Client: What stands out at this site on the target, a DNA-binding protein from an unclassified Chryseobacterium?

Consultant: A tyrosine on a helix, among lysines and small polar residues. No binder here has been made or assayed, so structures and outcomes alike are computed.

Client: The target sequence is: MEYTKLEAQAMLGIGNTSFYKYVKSLNIQMRTQINDKGKVSYIRVEDFERIMHKLGKTKEDLIQNPNYHQP

The starting minibinder is: SYYELFDGSYSEEEIDFLLFMFGQFIEEEGIEKLDALSEKKLEARFIEFMNDDKIDEATIKKQFKPFKKYFKAELQ

Predicted structure:
Amino acid sequence: MEYTKLEAQAMLGIGNTSFYKYVKSLNIQMRTQINDKGKVSYIRVEDFERIMHKLGKTKEDLIQNPNYHQP
Amino acid sequence: SYYELFDGSYSEEEIDFLLFMFGQFIEEEGIEKLDALSEKKLEARFIEFMNDDKIDEATIKKQFKPFKKYFKAELQ
């Protein structure tokens, strides 16, 4: 199960620099796919949860976020 | 060495992270697409990519100088 990078950023409420800071520090490997609309990056749910925990957030915190949805 | 692209105001840790971000920016946008842009448009795309609530635009604009040097090297 995966989120797009954009979905993950919206759910976590962080910008690109903050997001990539955690991707690098946690050694997260994202999957890239080329579509008709361009390149799309995906993050695994397990890796998303690692970022969520580094931010000090729980699933309950994110459920109250209007951008949150389960994969 | 890509570390030589930065002046002495950046720590080694900051340089390592910025080089990572520069690579991600090029990968997401595509090197040919970025090469086709004017410098003004390239800077605008760079600022948009680096944007974050925790970083002011003036800081990001300063990072564009080492990015231009990095990008020039990547085109070769």

How do G to D at binder position 30 and E to L at 74 affect binding?

Consultant: Predicted binding strengthens, and both mutations enter the running best. Neither loop position 30 nor helical position 74 touches the target steadily, before or after, and binder I55 loses its packing on target T17. The contacts leave the gain unexplained.

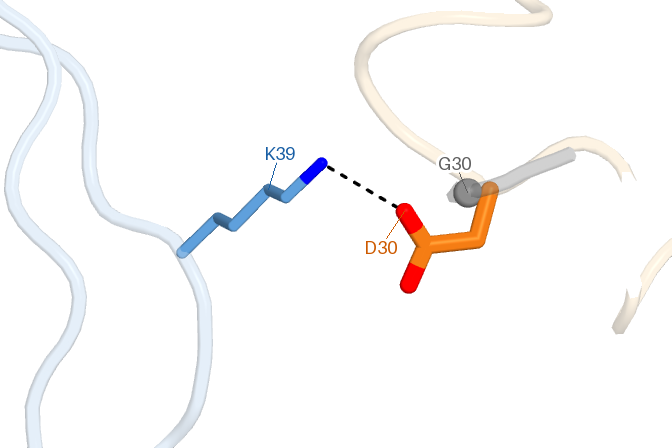
G to D at position 30 near target K39, with old side chains gray, new ones orange and target residues blue. Each close-up shows one of several predicted models, with close polar atoms joined by dashes; the text counts only contacts that most of the models share.

Client: With E to R at position 28 and K to M at 54, would it hold more firmly?

Consultant: No, less firmly, by prediction. Binder E28 makes a salt bridge with target K5 and a hydrogen bond to target Y20. Arginine loses both, plausibly repelled by the lysine. Position 54 only grazes target S18 either way, so I suspect the charge reversal.

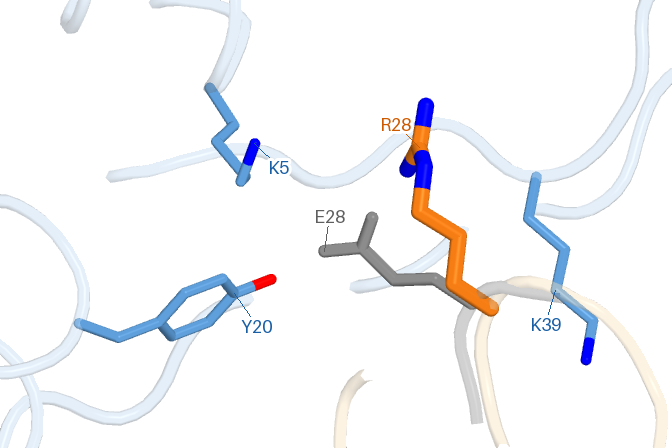
E to R at position 28, with target K5, Y20 and K39.

Client: True or false: F to Y at position 49 with M to L at 50 changes little.

Consultant: False; modelled binding deteriorates. Both helical positions keep their backbone hydrogen bonds, to target N16 and T17 respectively, but the ring at 49 leaves target Y20. The binder shifts, losing the salt bridge from its D16 to target K24. The added hydroxyl may fit poorly, though neither mutation is isolated.

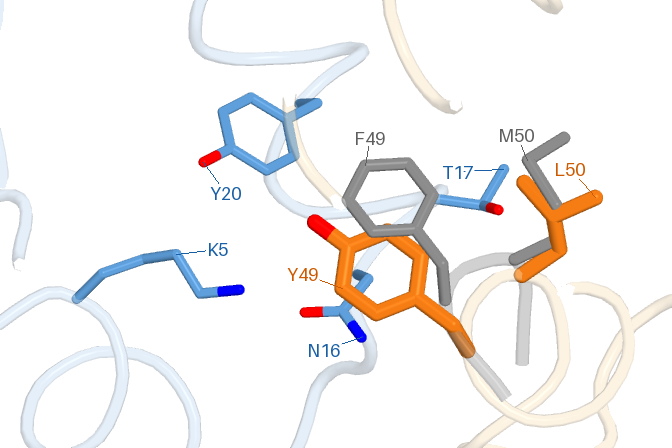
F to Y at position 49 and M to L at 50, with target K5, N16, T17 and Y20.

Client: How would a variant with D to G at position 52 fare?

Consultant: Likely worse than the running best. From its loop, binder D52 hydrogen-bonds to the backbone of target G15 and S18 and to the S18 side chain, while packing on G15, T17 and S18. Glycine merely brushes G15. Binder D53 picks up similar bonds, apparently without compensating.

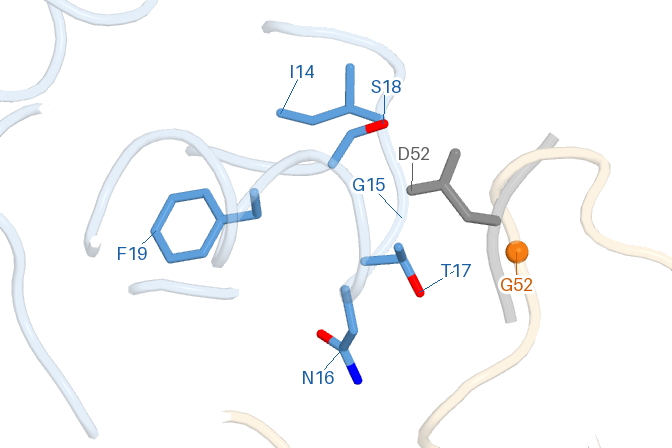
D to G at position 52, with target I14 through F19.

Client: Does it bind better with D to S at position 16?

Consultant: No, the prediction is about the same, so binder D16 stays. Its salt bridge with target K24 becomes a hydrogen bond, suggesting that a neutral polar partner suffices there.

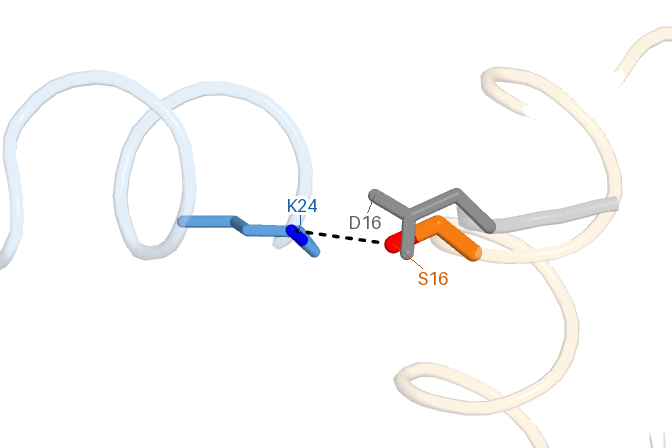
D to S at position 16, with target K24.

Client: What's the verdict on L to E at position 74?

Consultant: Indifferent: no real predicted change, and the leucine stays. Neither residue makes steady contact. Since this reverses one of the first two mutations, the earlier gain probably comes from binder D30.

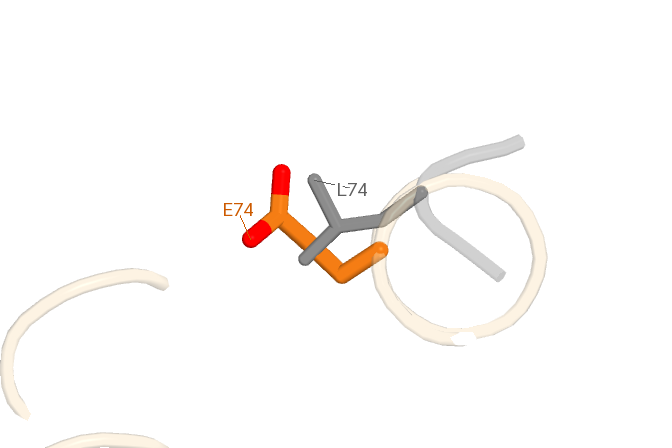
L to E at position 74, with no target residue close enough to draw.

Client: What is the impact of F to V at position 17 with K to R at 54?

Consultant: Predicted binding falls sharply, and the variant cannot be placed reliably. Binder F17, on the first helix, rests on target T17 and K21, whereas binder K54 hardly reaches the target. Valine may be too short to cover that surface, though the arginine could contribute.

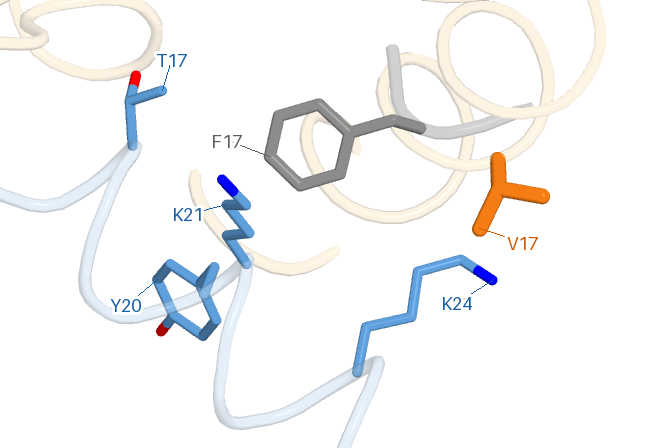
F to V at position 17, overlaid on the earlier pose, with target T17, Y20, K21 and K24.

Client: Would F to L at position 20 with D to Q at 30 tighten the hold?

Consultant: No, the expected hold is far weaker. Binder F20 lies against target Y20 and K24; leucine keeps only K24. Binder F49 also leaves Y20, and binder D16 loses its salt bridge, despite new contacts from the glutamine to target K37 and G38. Lost aromatic packing is a plausible cause, but removing D30 may matter too.

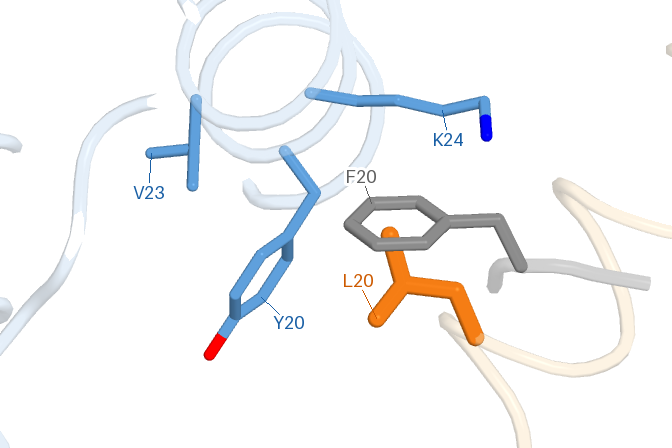
F to L at position 20, with target Y20, V23 and K24.

Client: True or false: D to A at position 52 makes little difference.

Consultant: False; computed binding weakens. Alanine still packs on target G15 and T17 but makes none of the aspartate's hydrogen bonds. Together with the glycine result, this suggests that the carboxylate matters.

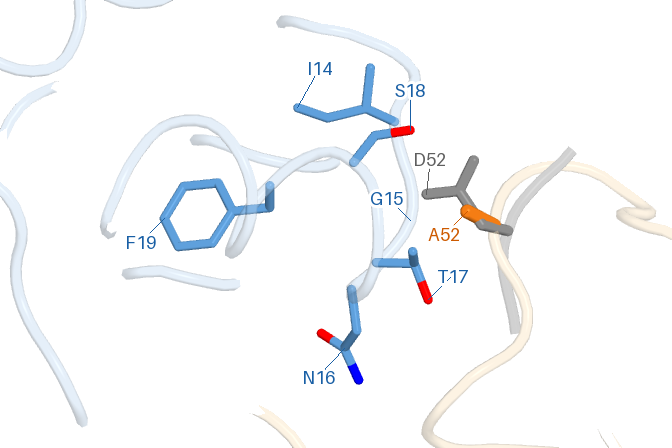
D to A at position 52, with target I14 through F19.

Client: How would N to F at position 51 with D to E at 53 compare?

Consultant: Likely far worse, with no dependable placement. In the running best, binder N51 shares a backbone hydrogen bond with target N16, and binder D53 skims target G13. A bulky ring might disturb the loop carrying D52, but the two effects cannot be separated.

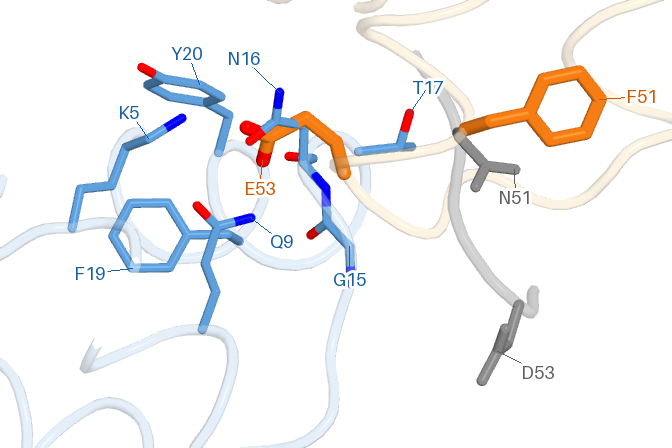
N to F at position 51 and D to E at 53, overlaid on the earlier pose, with target residues including G15, N16 and T17.

Client: Is binding better with E to D at position 28 and D to N at 52?

Consultant: No, it is predicted to be much worse. The shorter acid at 28 still reaches target K5 and Y20. Asparagine at 52 keeps the bond to the target's S18 side chain but loses those to the backbone. That points toward 52, where an uncharged amide replaces one of two accepting oxygens with a donor.

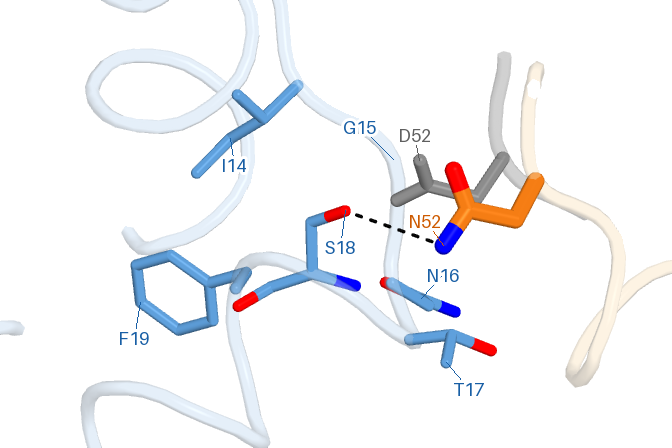
D to N at position 52, with target I14 through F19.

Client: And the verdict on F to G at position 49 with D to E at 52?

Consultant: Very unfavorable: predicted binding is far weaker, and the arrangement is uncertain. Glycine removes the ring that sits on target N16 and Y20 and may loosen the binder's helix. Glutamate keeps the charge but may overshoot the aspartate's partners. Either could be responsible.

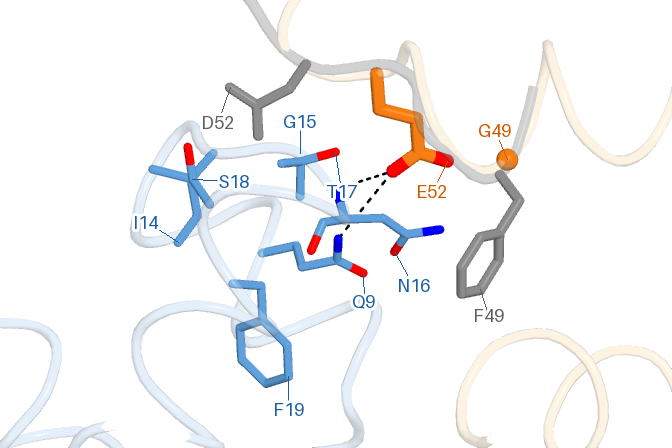
F to G at position 49 and D to E at 52, with target Q9 and I14 through F19.

Client: What do N to I at position 51 and D to Q at 52 do?

Consultant: Modelled binding drops steeply. Isoleucine loses the backbone bond to target N16, and glutamine still bonds to target S18 but lets go of G15. The salt bridge from binder D16 also disappears. The loop seems to fit less well, through either mutation or both.

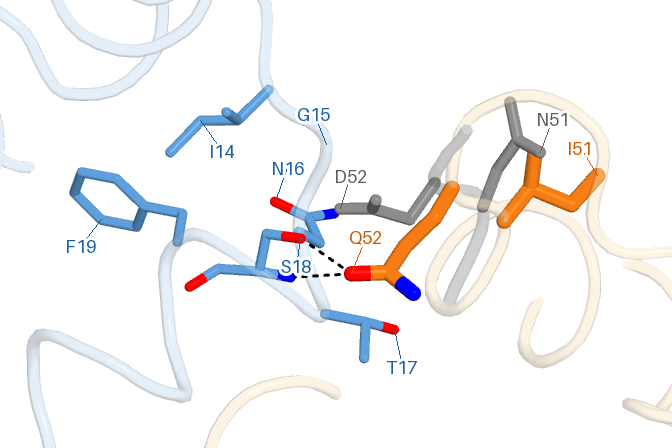
N to I at position 51 and D to Q at 52, with target I14 through F19.

Client: Would D to P at position 30 with F to L at 49 give a firmer grip?

Consultant: No, a much looser one is predicted, without a trustworthy binding geometry. Leucine lacks the flat ring that meets target N16 and Y20, while proline could distort the loop at 30, even though that position makes no steady contact.

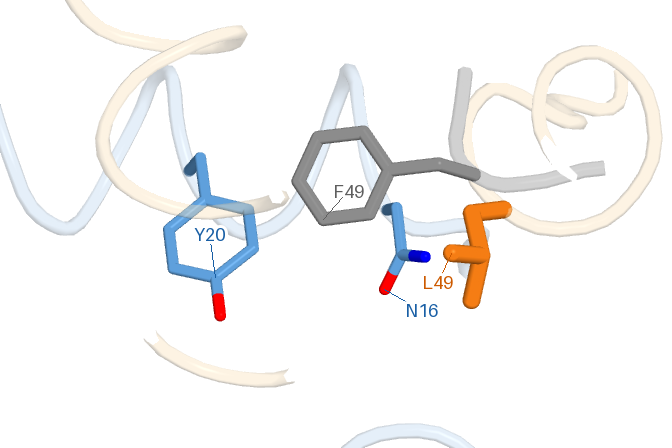
F to L at position 49, with target N16 and Y20.

Client: True or false: M to Y at position 50 leaves binding much as it is.

Consultant: False; expected binding declines. The backbone hydrogen bond to target T17 persists, so the contacts offer no explanation.

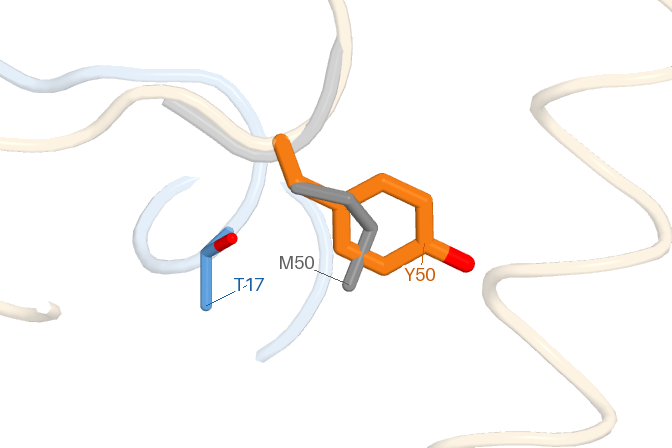
M to Y at position 50, with target T17.

Client: How would Q to K at position 24 with N to S at 51 fare?

Consultant: Likely better, and both join the running best. The binder's new lysine packs on target Y20, as the glutamine does, and its long hydrocarbon stem may suit the ring. Serine gives up the backbone bond to target N16 and only grazes G15, N16 and T17, so that bond seems dispensable. Neither mutation can take the credit alone.

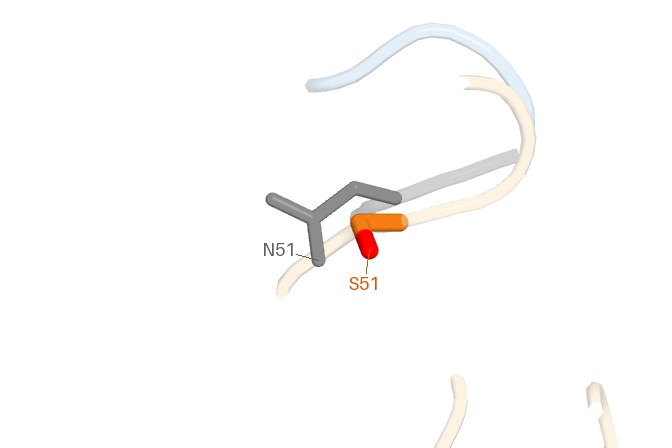
N to S at position 51, with no target residue close enough to draw.

Client: Does it bind better with M to I at position 21?

Consultant: Yes, better by prediction, and the mutation is kept. Binder M21 touches target N16, T17 and Y20, while isoleucine touches only Y20. The stiffer, branched side chain may seat more neatly on the ring, though the contacts alone don't establish that.

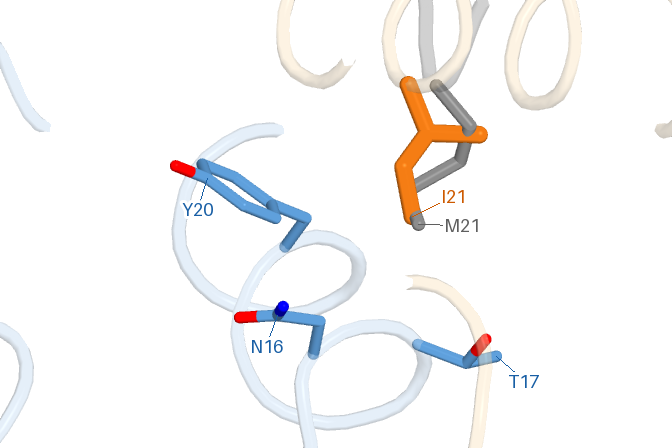
M to I at position 21, with target N16, T17 and Y20.

Client: Which design is best overall?

Consultant: That variant, which carries I21, K24, D30, S51 and L74. It is predicted to bind far better than the start, with a confidently modelled interface.

Its sequence is: SYYELFDGSYSEEEIDFLLFIFGKFIEEEDIEKLDALSEKKLEARFIEFMSDDKIDEATIKKQFKPFKKYFKALLQ

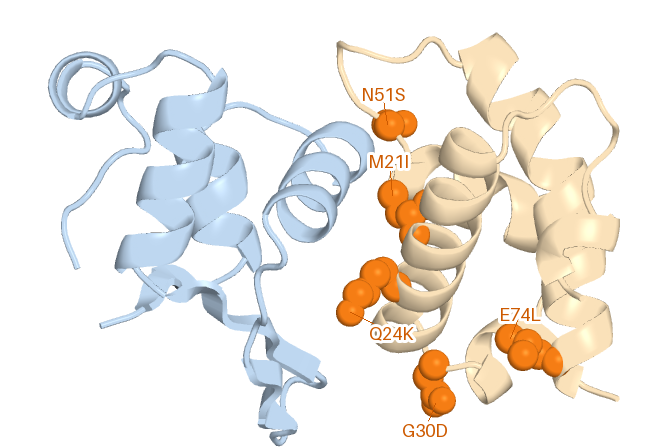
The final complex, with the target pale blue, the binder pale orange and side chains that differ from the start as orange spheres.

Client: So what does this target want from a binder?

Consultant: The predictions favor surrounding target Y20 with phenylalanines at binder positions 17, 20 and 49, isoleucine at 21 and a long side chain such as lysine at 24. They favor an acid at 28 for target K5 and Y20, and aspartate at 52 for target G15 and S18. The backbone at 49 and 50 bonds to target N16 and T17. Aspartate at 30 and serine at 51 accompany predicted gains, while 16 and 74 tolerate the changes tried.

They disfavor glycine or alanine at 52 and tyrosine at 50. On the less certain evidence of paired mutations, they also disfavor other replacements at 52, altering the three phenylalanines, a positive charge at 28 and large hydrophobic residues at 51.